# Fitting a helical minibinder to a Reelin domain-containing protein

A surface that mixes exposed aromatic rings with charged groups poses a chemical problem: a binder must cover the greasy parts without stripping water from charges it cannot pair. This site, on a Reelin domain-containing protein from Tetraselmis sp. GSL018, presented such a mixture, mostly on loops. All structures and binding effects described here were calculated, and only experiments could confirm them.

Target sequence: MRVLGCGSACVVLILLLQQFQAKALPIYWGNPNRVGDGCEIPQQGYKFHKDPVLDSNASLEVFDLEGQSVTSFESGATYNLKLTFPERSRSFILSSEGELESELAYENEQADLCVSQNISRVTLNLGLKEAQLRWSAPSDDSVVSVNFRVVRATFFASPYFVSEFTISRGDNS

Starting binder, 75 residues in three helices: MNAAYEEMQASAQDIGFRLMKKTMRERGITDPAEALALYQELAAEILKQMKPLYENGEYEAILDYEDKLQLKAMQ

Predicted starting complex, target first:
Amino acid sequence: MRVLGCGSACVVLILLLQQFQAKALPIYWGNPNRVGDGCEIPQQGYKFHKDPVLDSNASLEVFDLEGQSVTSFESGATYNLKLTFPERSRSFILSSEGELESELAYENEQADLCVSQNISRVTLNLGLKEAQLRWSAPSDDSVVSVNFRVVRATFFASPYFVSEFTISRGDNS
Amino acid sequence: MNAAYEEMQASAQDIGFRLMKKTMRERGITDPAEALALYQELAAEILKQMKPLYENGEYEAILDYEDKLQLKAMQ
């Protein structure tokens, strides 16, 4: 049986729950810190997760659409990224240029803040040892280098594990 | 640990909220009171399922359970 007459107070309660959800939950897996809009590597631990440490065990491989491993990119081209972790991890990935996509991307309404800073973000809120992403390289020929920043954490009290990967544009001349 | 339990509760609330939104969309529910009741029921059930796994130290099973529900909510 529905309770009729739940008007403004119910709407306010639902909005408060939505705001609490946005601040408390999805952010913990990849939330860099209390000042973070999620567009940078966390500077310190937050709530459950400990201060960030260098992650020497994650890897990122770049493939063209034919499946060949590449070590450079061409402006405007699209690539498949393979991200590999030493253990099941939830993560987010930032690209300094171009656009990241994934079919497993966690709902990204906060990613609009990253776009305004020319940063593409994908959040993977599943415990994965391997993730596939698509990356569209920037079309701007003045961009000669792109940085991918990867932040992962495991379930209990882990630090944020942080890694960075750089790919340079191919030399056409 | 209290921090780990708080994270479980927060995770249950997030997943419950996303499942509630999915269910509202699928069933055409627009009544805020109905949405709140559904959310509270989902979040409570999810936490109820996770608590014994946590108490028994079955942390991988918690992740599997959460991942299953996250994938369901994304459909």

Each mutant was compared with the parent, meaning the best design at that point.

## p.Glu7Asp

The mutation p.Glu7Asp, in the binder's first helix, was predicted to leave binding essentially unchanged. Both acids lay against target Phe48, although the binder settled differently. The shorter side chain preserved the charge but offered no advantage, so Glu7 stayed.

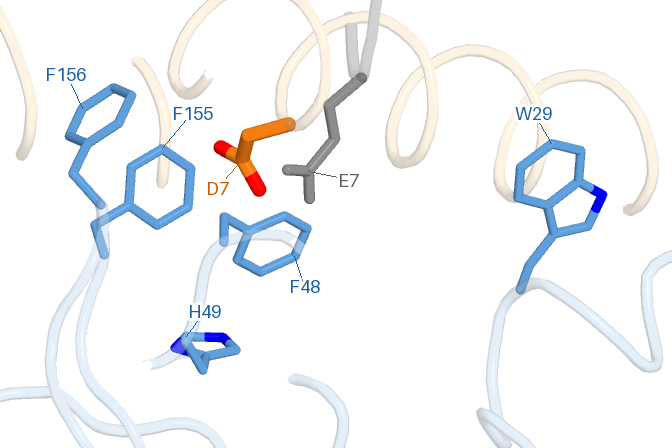
The p.Glu7Asp site with target Trp29, Phe48, His49, Phe155 and Phe156, showing the old side chain in gray, the new in orange and target residues in blue. In every panel, a dashed line is a polar contact in that particular model; only those that persist from model to model count as bonds in the text.

## p.Leu71Glu

In the third helix, p.Leu71Glu was predicted to destabilize the complex and was rejected. Binder Leu71 had rested against target Leu126. The mutant could not be placed reliably, leaving its contacts unknown, but a carboxylate would plausibly be a poor partner for a leucine.

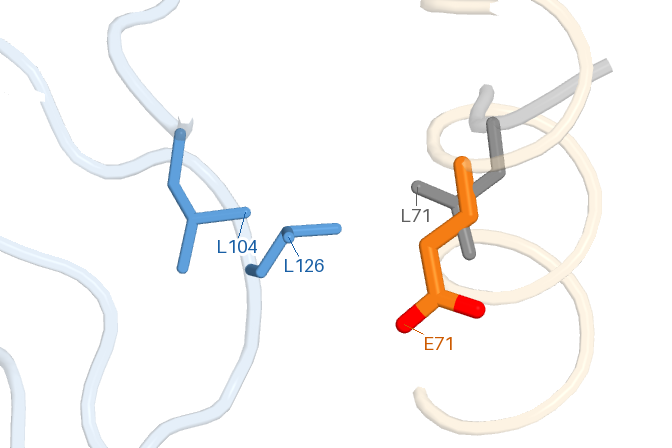
The p.Leu71Glu site with target Leu104 and Leu126.

## p.Lys21Asn

Affinity was expected to stay about the same with p.Lys21Asn, which was not kept. Neither side chain at this first-helix position held a persistent target contact. The binder moved, bringing its Glu7 against target Tyr28 and its Gln70 against target Leu126, without a net benefit.

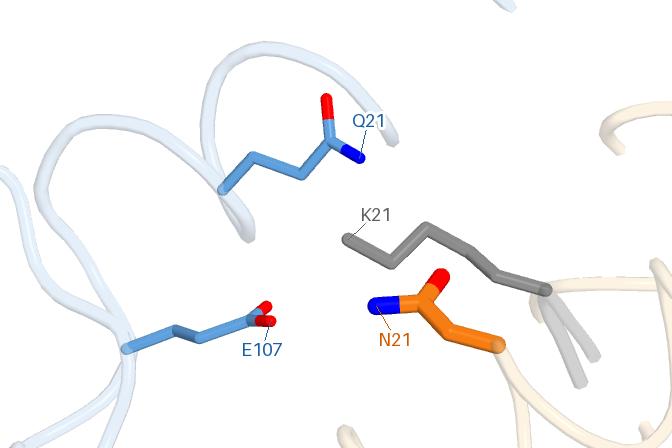
The p.Lys21Asn site with target Gln21 and Glu107.

## p.Glu66Met

The third-helix mutation p.Glu66Met was predicted to stabilize the complex, and this mutant became the parent. Binder Glu66 had formed a salt bridge with target Arg90, whereas methionine lay against target Phe155. Covering an aromatic ring with a flexible, nonpolar side chain may have been worth more than the ion pair. Elsewhere, binder Glu7 gained a hydrogen bond to target His49, which may also have contributed, and binder Leu36 lost contact with target Leu13.

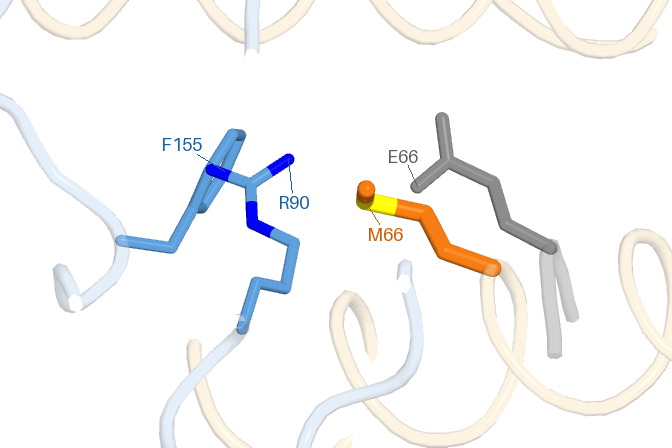
The p.Glu66Met site with target Arg90 and Phe155.

## p.Lys21Leu

No appreciable change in binding was predicted for p.Lys21Leu, so the parent stood. Leucine, like lysine and asparagine, found no lasting partner, while binder Asp14 traded target Tyr28 for Pro26. Position 21 appeared indifferent to the chemistries tried.

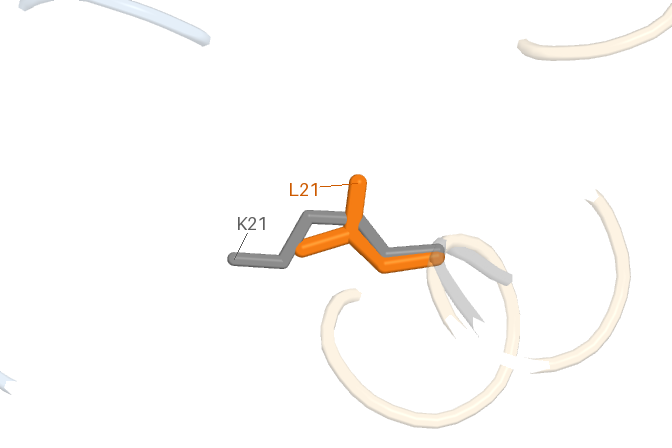
The p.Lys21Leu site, with the old binder overlaid on the new pose and no target residue near enough to draw.

## p.Leu71Thr

The mutation p.Leu71Thr was expected to reduce affinity and was discarded. Threonine only grazed target Leu126, which leucine had covered, and the hydrogen bond from binder Glu7 to target His49 disappeared. Together with the glutamate mutant, this suggested that position 71 needed a nonpolar side chain with sufficient reach.

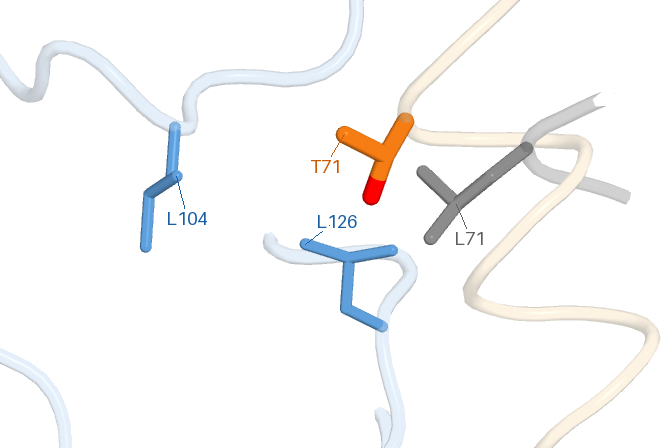
The p.Leu71Thr site with target Leu104 and Leu126.

## p.Met8Ser

In the first helix, p.Met8Ser was predicted to impair binding severely, and it was dropped. Binder Met8 had only brushed target Phe155 and Phe156, and serine retained a marginal contact with Phe155. Those small differences hardly explained so large an effect. However, neighboring Glu7 lost its hydrogen bonds to target His49 and the Ala157 backbone, so methionine's bulk may have helped hold this part of the helix in position.

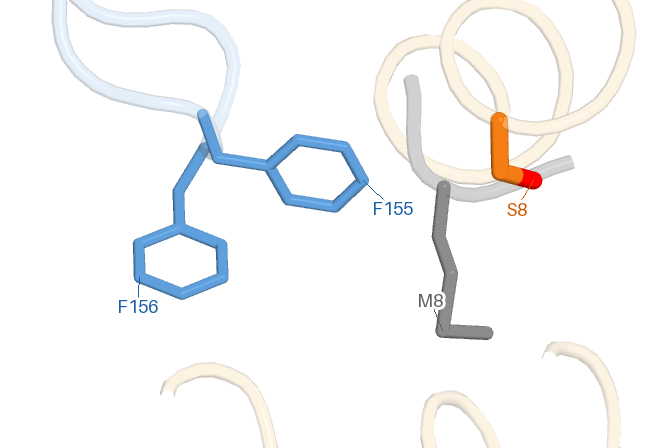
The p.Met8Ser site with target Phe155 and Phe156.

## p.Glu6Lys

Reversing a first-helix charge with p.Glu6Lys was predicted to have little effect on stability, and the parent was retained. The binder shifted, but lysine leaned on target Phe48 as glutamate had. The contact probably relied on the methylene groups common to both.

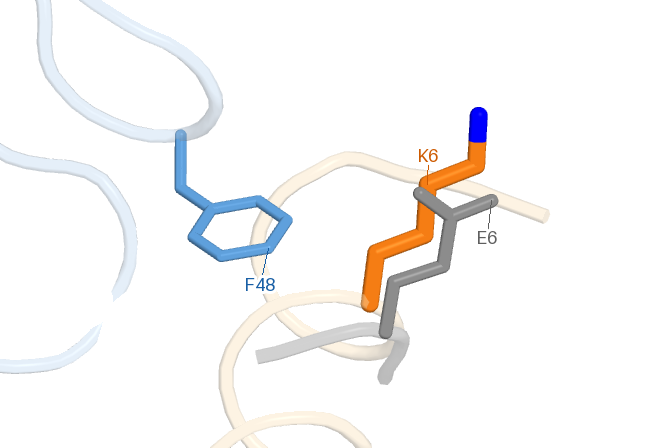
The p.Glu6Lys site with target Phe48.

## p.Leu36Arg

The second-helix mutation p.Leu36Arg was expected neither to enhance nor to reduce affinity, and it was not adopted. Binder Leu36 had no consistent target contact in this parent, and arginine made none either.

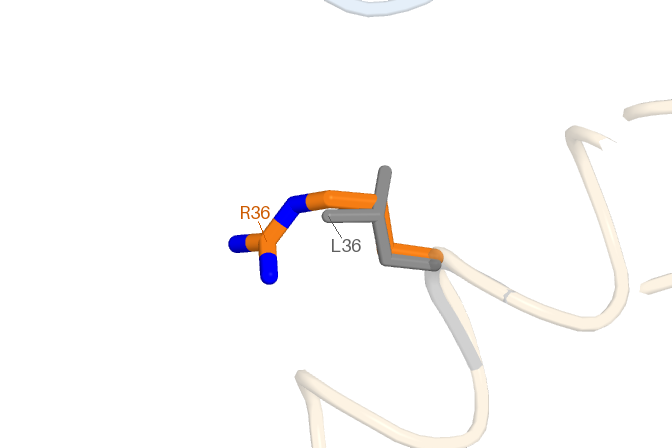
The p.Leu36Arg site, with the old binder overlaid on the new pose and no target residue within drawing range.

## p.Glu7Gln

With p.Glu7Gln, the complex was predicted to be destabilized, so glutamate remained. In this parent, binder Glu7 formed a salt bridge with target Arg90 and hydrogen bonds to His49 and the Ala157 backbone. Glutamine kept the contacts with target Phe48 and Phe155 but replaced that polar network with a hydrogen bond to the Phe155 backbone. Binder Asp14 also lost contact with target Tyr28. Since aspartate had been tolerated, albeit in an earlier parent, the negative charge seemed more important than the length.

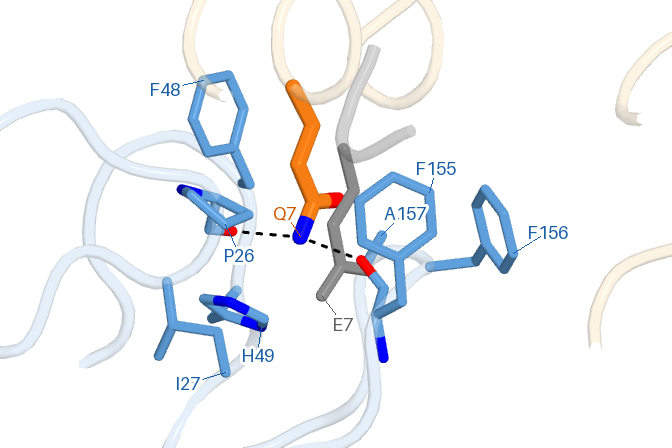
The p.Glu7Gln site with target Phe48, His49, Phe155, Phe156 and Ala157 among the residues drawn.

## p.Pro32Met

Predicted binding was about the same after p.Pro32Met, in the second helix, and the mutation was set aside. Proline had touched target Leu13, while methionine reached target Leu15. One nonpolar contact apparently substituted for another.

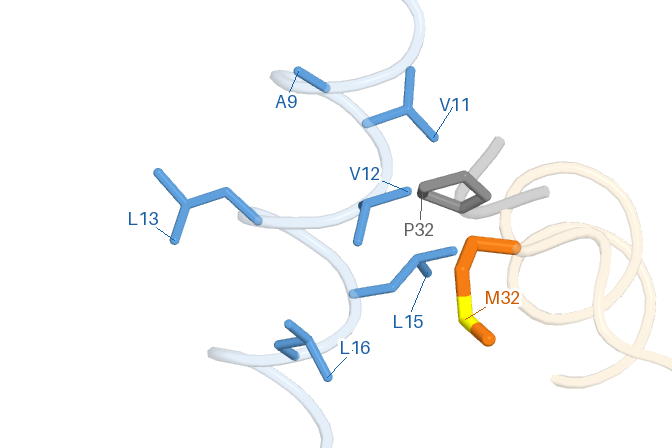
The p.Pro32Met site with target Leu13, Leu15 and nearby residues.

## p.Ala4Ile

Near the start of the first helix, p.Ala4Ile was predicted to impair binding and was rejected. Both residues contacted target Phe156, but the mutant lost the hydrogen bond from binder Glu7 to target His49 and the contact between binder Asp14 and target Tyr28. The larger, branched side chain may have disturbed the seating of the helix.

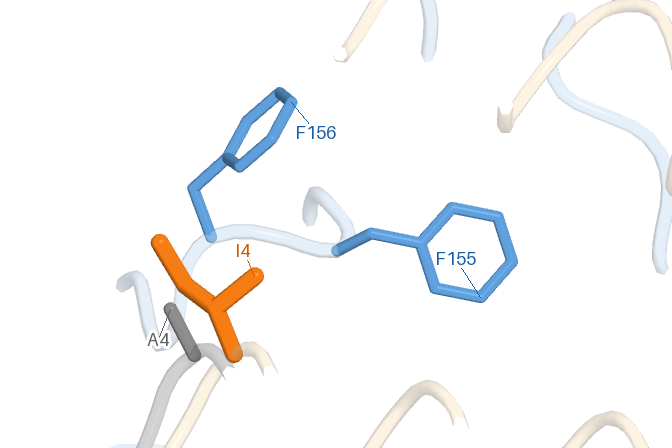
The p.Ala4Ile site with target Phe155 and Phe156.

## p.Tyr54Met

Reduced affinity was expected for p.Tyr54Met, in the second helix, and the parent stayed. Binder Tyr54 had only skimmed target Phe156, whereas methionine pressed against both Phe155 and Phe156, so the local contacts did not explain the result. The bond from binder Glu7 to target His49 was again lost, perhaps because the tyrosine ring had supported the surrounding geometry.

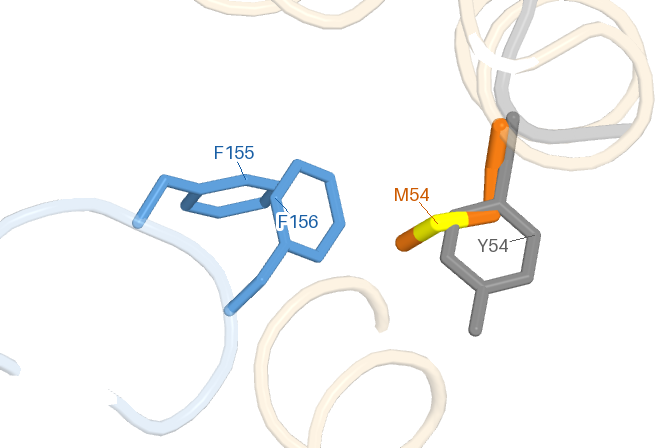
The p.Tyr54Met site with target Phe155 and Phe156, with the old binder overlaid on the new pose.

## p.Leu63Met

The mutation p.Leu63Met, in the third helix, was predicted to improve binding and was carried forward. Methionine touched the same target residues as leucine, Arg88 and Phe155, while binder Phe17 gained a contact with target Pro26. An unbranched chain may have fitted better between the arginine and the ring, although the unchanged partners left this uncertain.

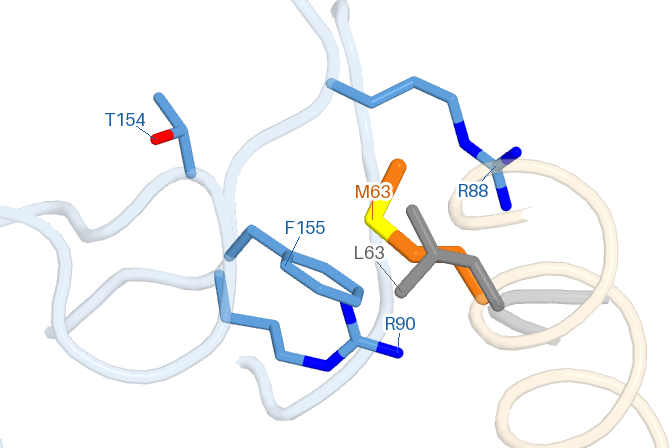
The p.Leu63Met site with target Arg88, Arg90, Thr154 and Phe155.

## p.Tyr59Arg

Also in the third helix, p.Tyr59Arg was expected to enhance affinity, giving a new parent. Arginine lay against target Phe155, as tyrosine had. A guanidinium group can interact favorably with an aromatic face, which offered a possible but unproven explanation. Elsewhere, binder Glu7 gained packing against target His49, and binder Phe17 lost contact with target Phe20.

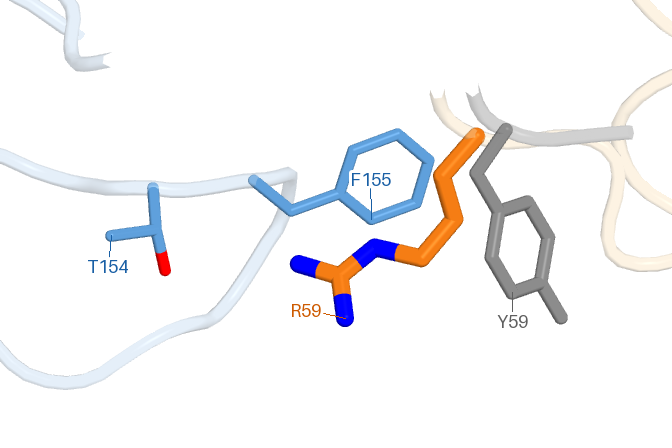
The p.Tyr59Arg site with target Thr154 and Phe155.

## p.Leu36Thr

The complex was predicted to be about equally stable with p.Leu36Thr, which was not retained. Threonine, like leucine and arginine, made no sustained target contact from this position. A salt bridge appeared between binder Asp67 and target Arg90 without an evident advantage.

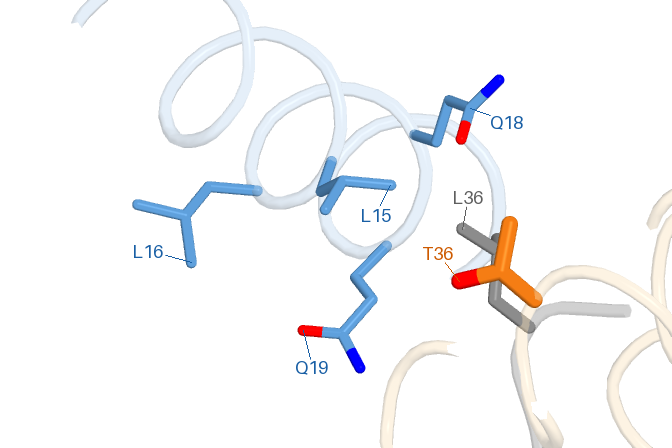
The p.Leu36Thr site with target Leu15, Leu16, Gln18 and Gln19.

## p.Ala4Ser

The mutation p.Ala4Ser left the expected affinity largely unaltered, and alanine stayed. Serine made only glancing contacts with target Phe156 and Ala157, where alanine had sat against Phe156. Given the isoleucine result, small size seemed to matter more here than hydrophobicity.

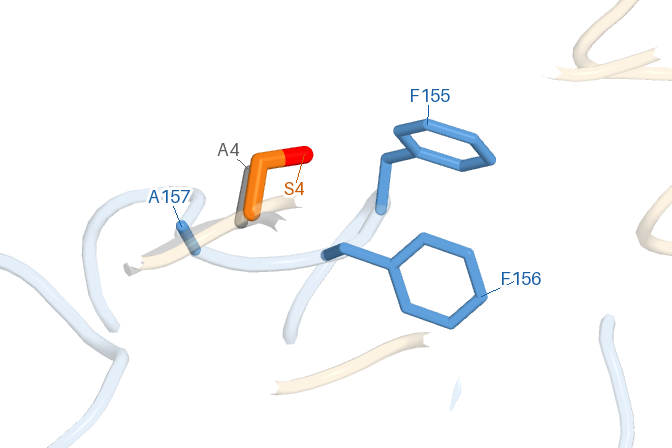
The p.Ala4Ser site with target Phe155, Phe156 and Ala157.

## The final design

The best design combined p.Glu66Met, p.Leu63Met and p.Tyr59Arg, all in the third helix. It was predicted to bind far better than the starting binder, and its interface was modelled with confidence.

Final sequence: MNAAYEEMQASAQDIGFRLMKKTMRERGITDPAEALALYQELAAEILKQMKPLYENGEREAIMDYMDKLQLKAMQ

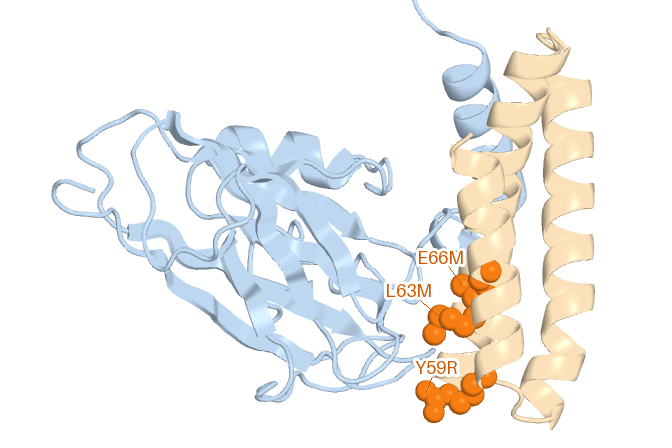
The final complex, with the target in pale blue, the binder in pale orange and side chains that differ from the start as orange spheres.

## What this target wants from a binder

The predictions favored close coverage of target Phe155 and Phe156, supplied in the final model by binder Ala4, Met8, Tyr54, Arg59, Ile62 and Met66. Methionine suited binder positions 63 and 66, which ended up against target Arg88 and Arg90 respectively, and arginine outperformed tyrosine at 59. Position 4 favored a small residue, position 7 an acid able to engage target His49 and the Ala157 backbone, and position 71 a leucine against target Leu126.

Other contacts were modelled but never tested by mutation. Binder Glu60, Asp64 and Asp67 paired with target Arg88, binder Asp14 and Arg18 hydrogen-bonded to target Tyr106, and binder Met74 covered target Leu104.

The predictions argued against adding branched bulk at binder position 4, neutralizing Glu7, shrinking Met8 to serine, exchanging Tyr54 for methionine or making position 71 polar. Positions 6, 21, 32 and 36 tolerated the mutations tried but offered no predicted gain.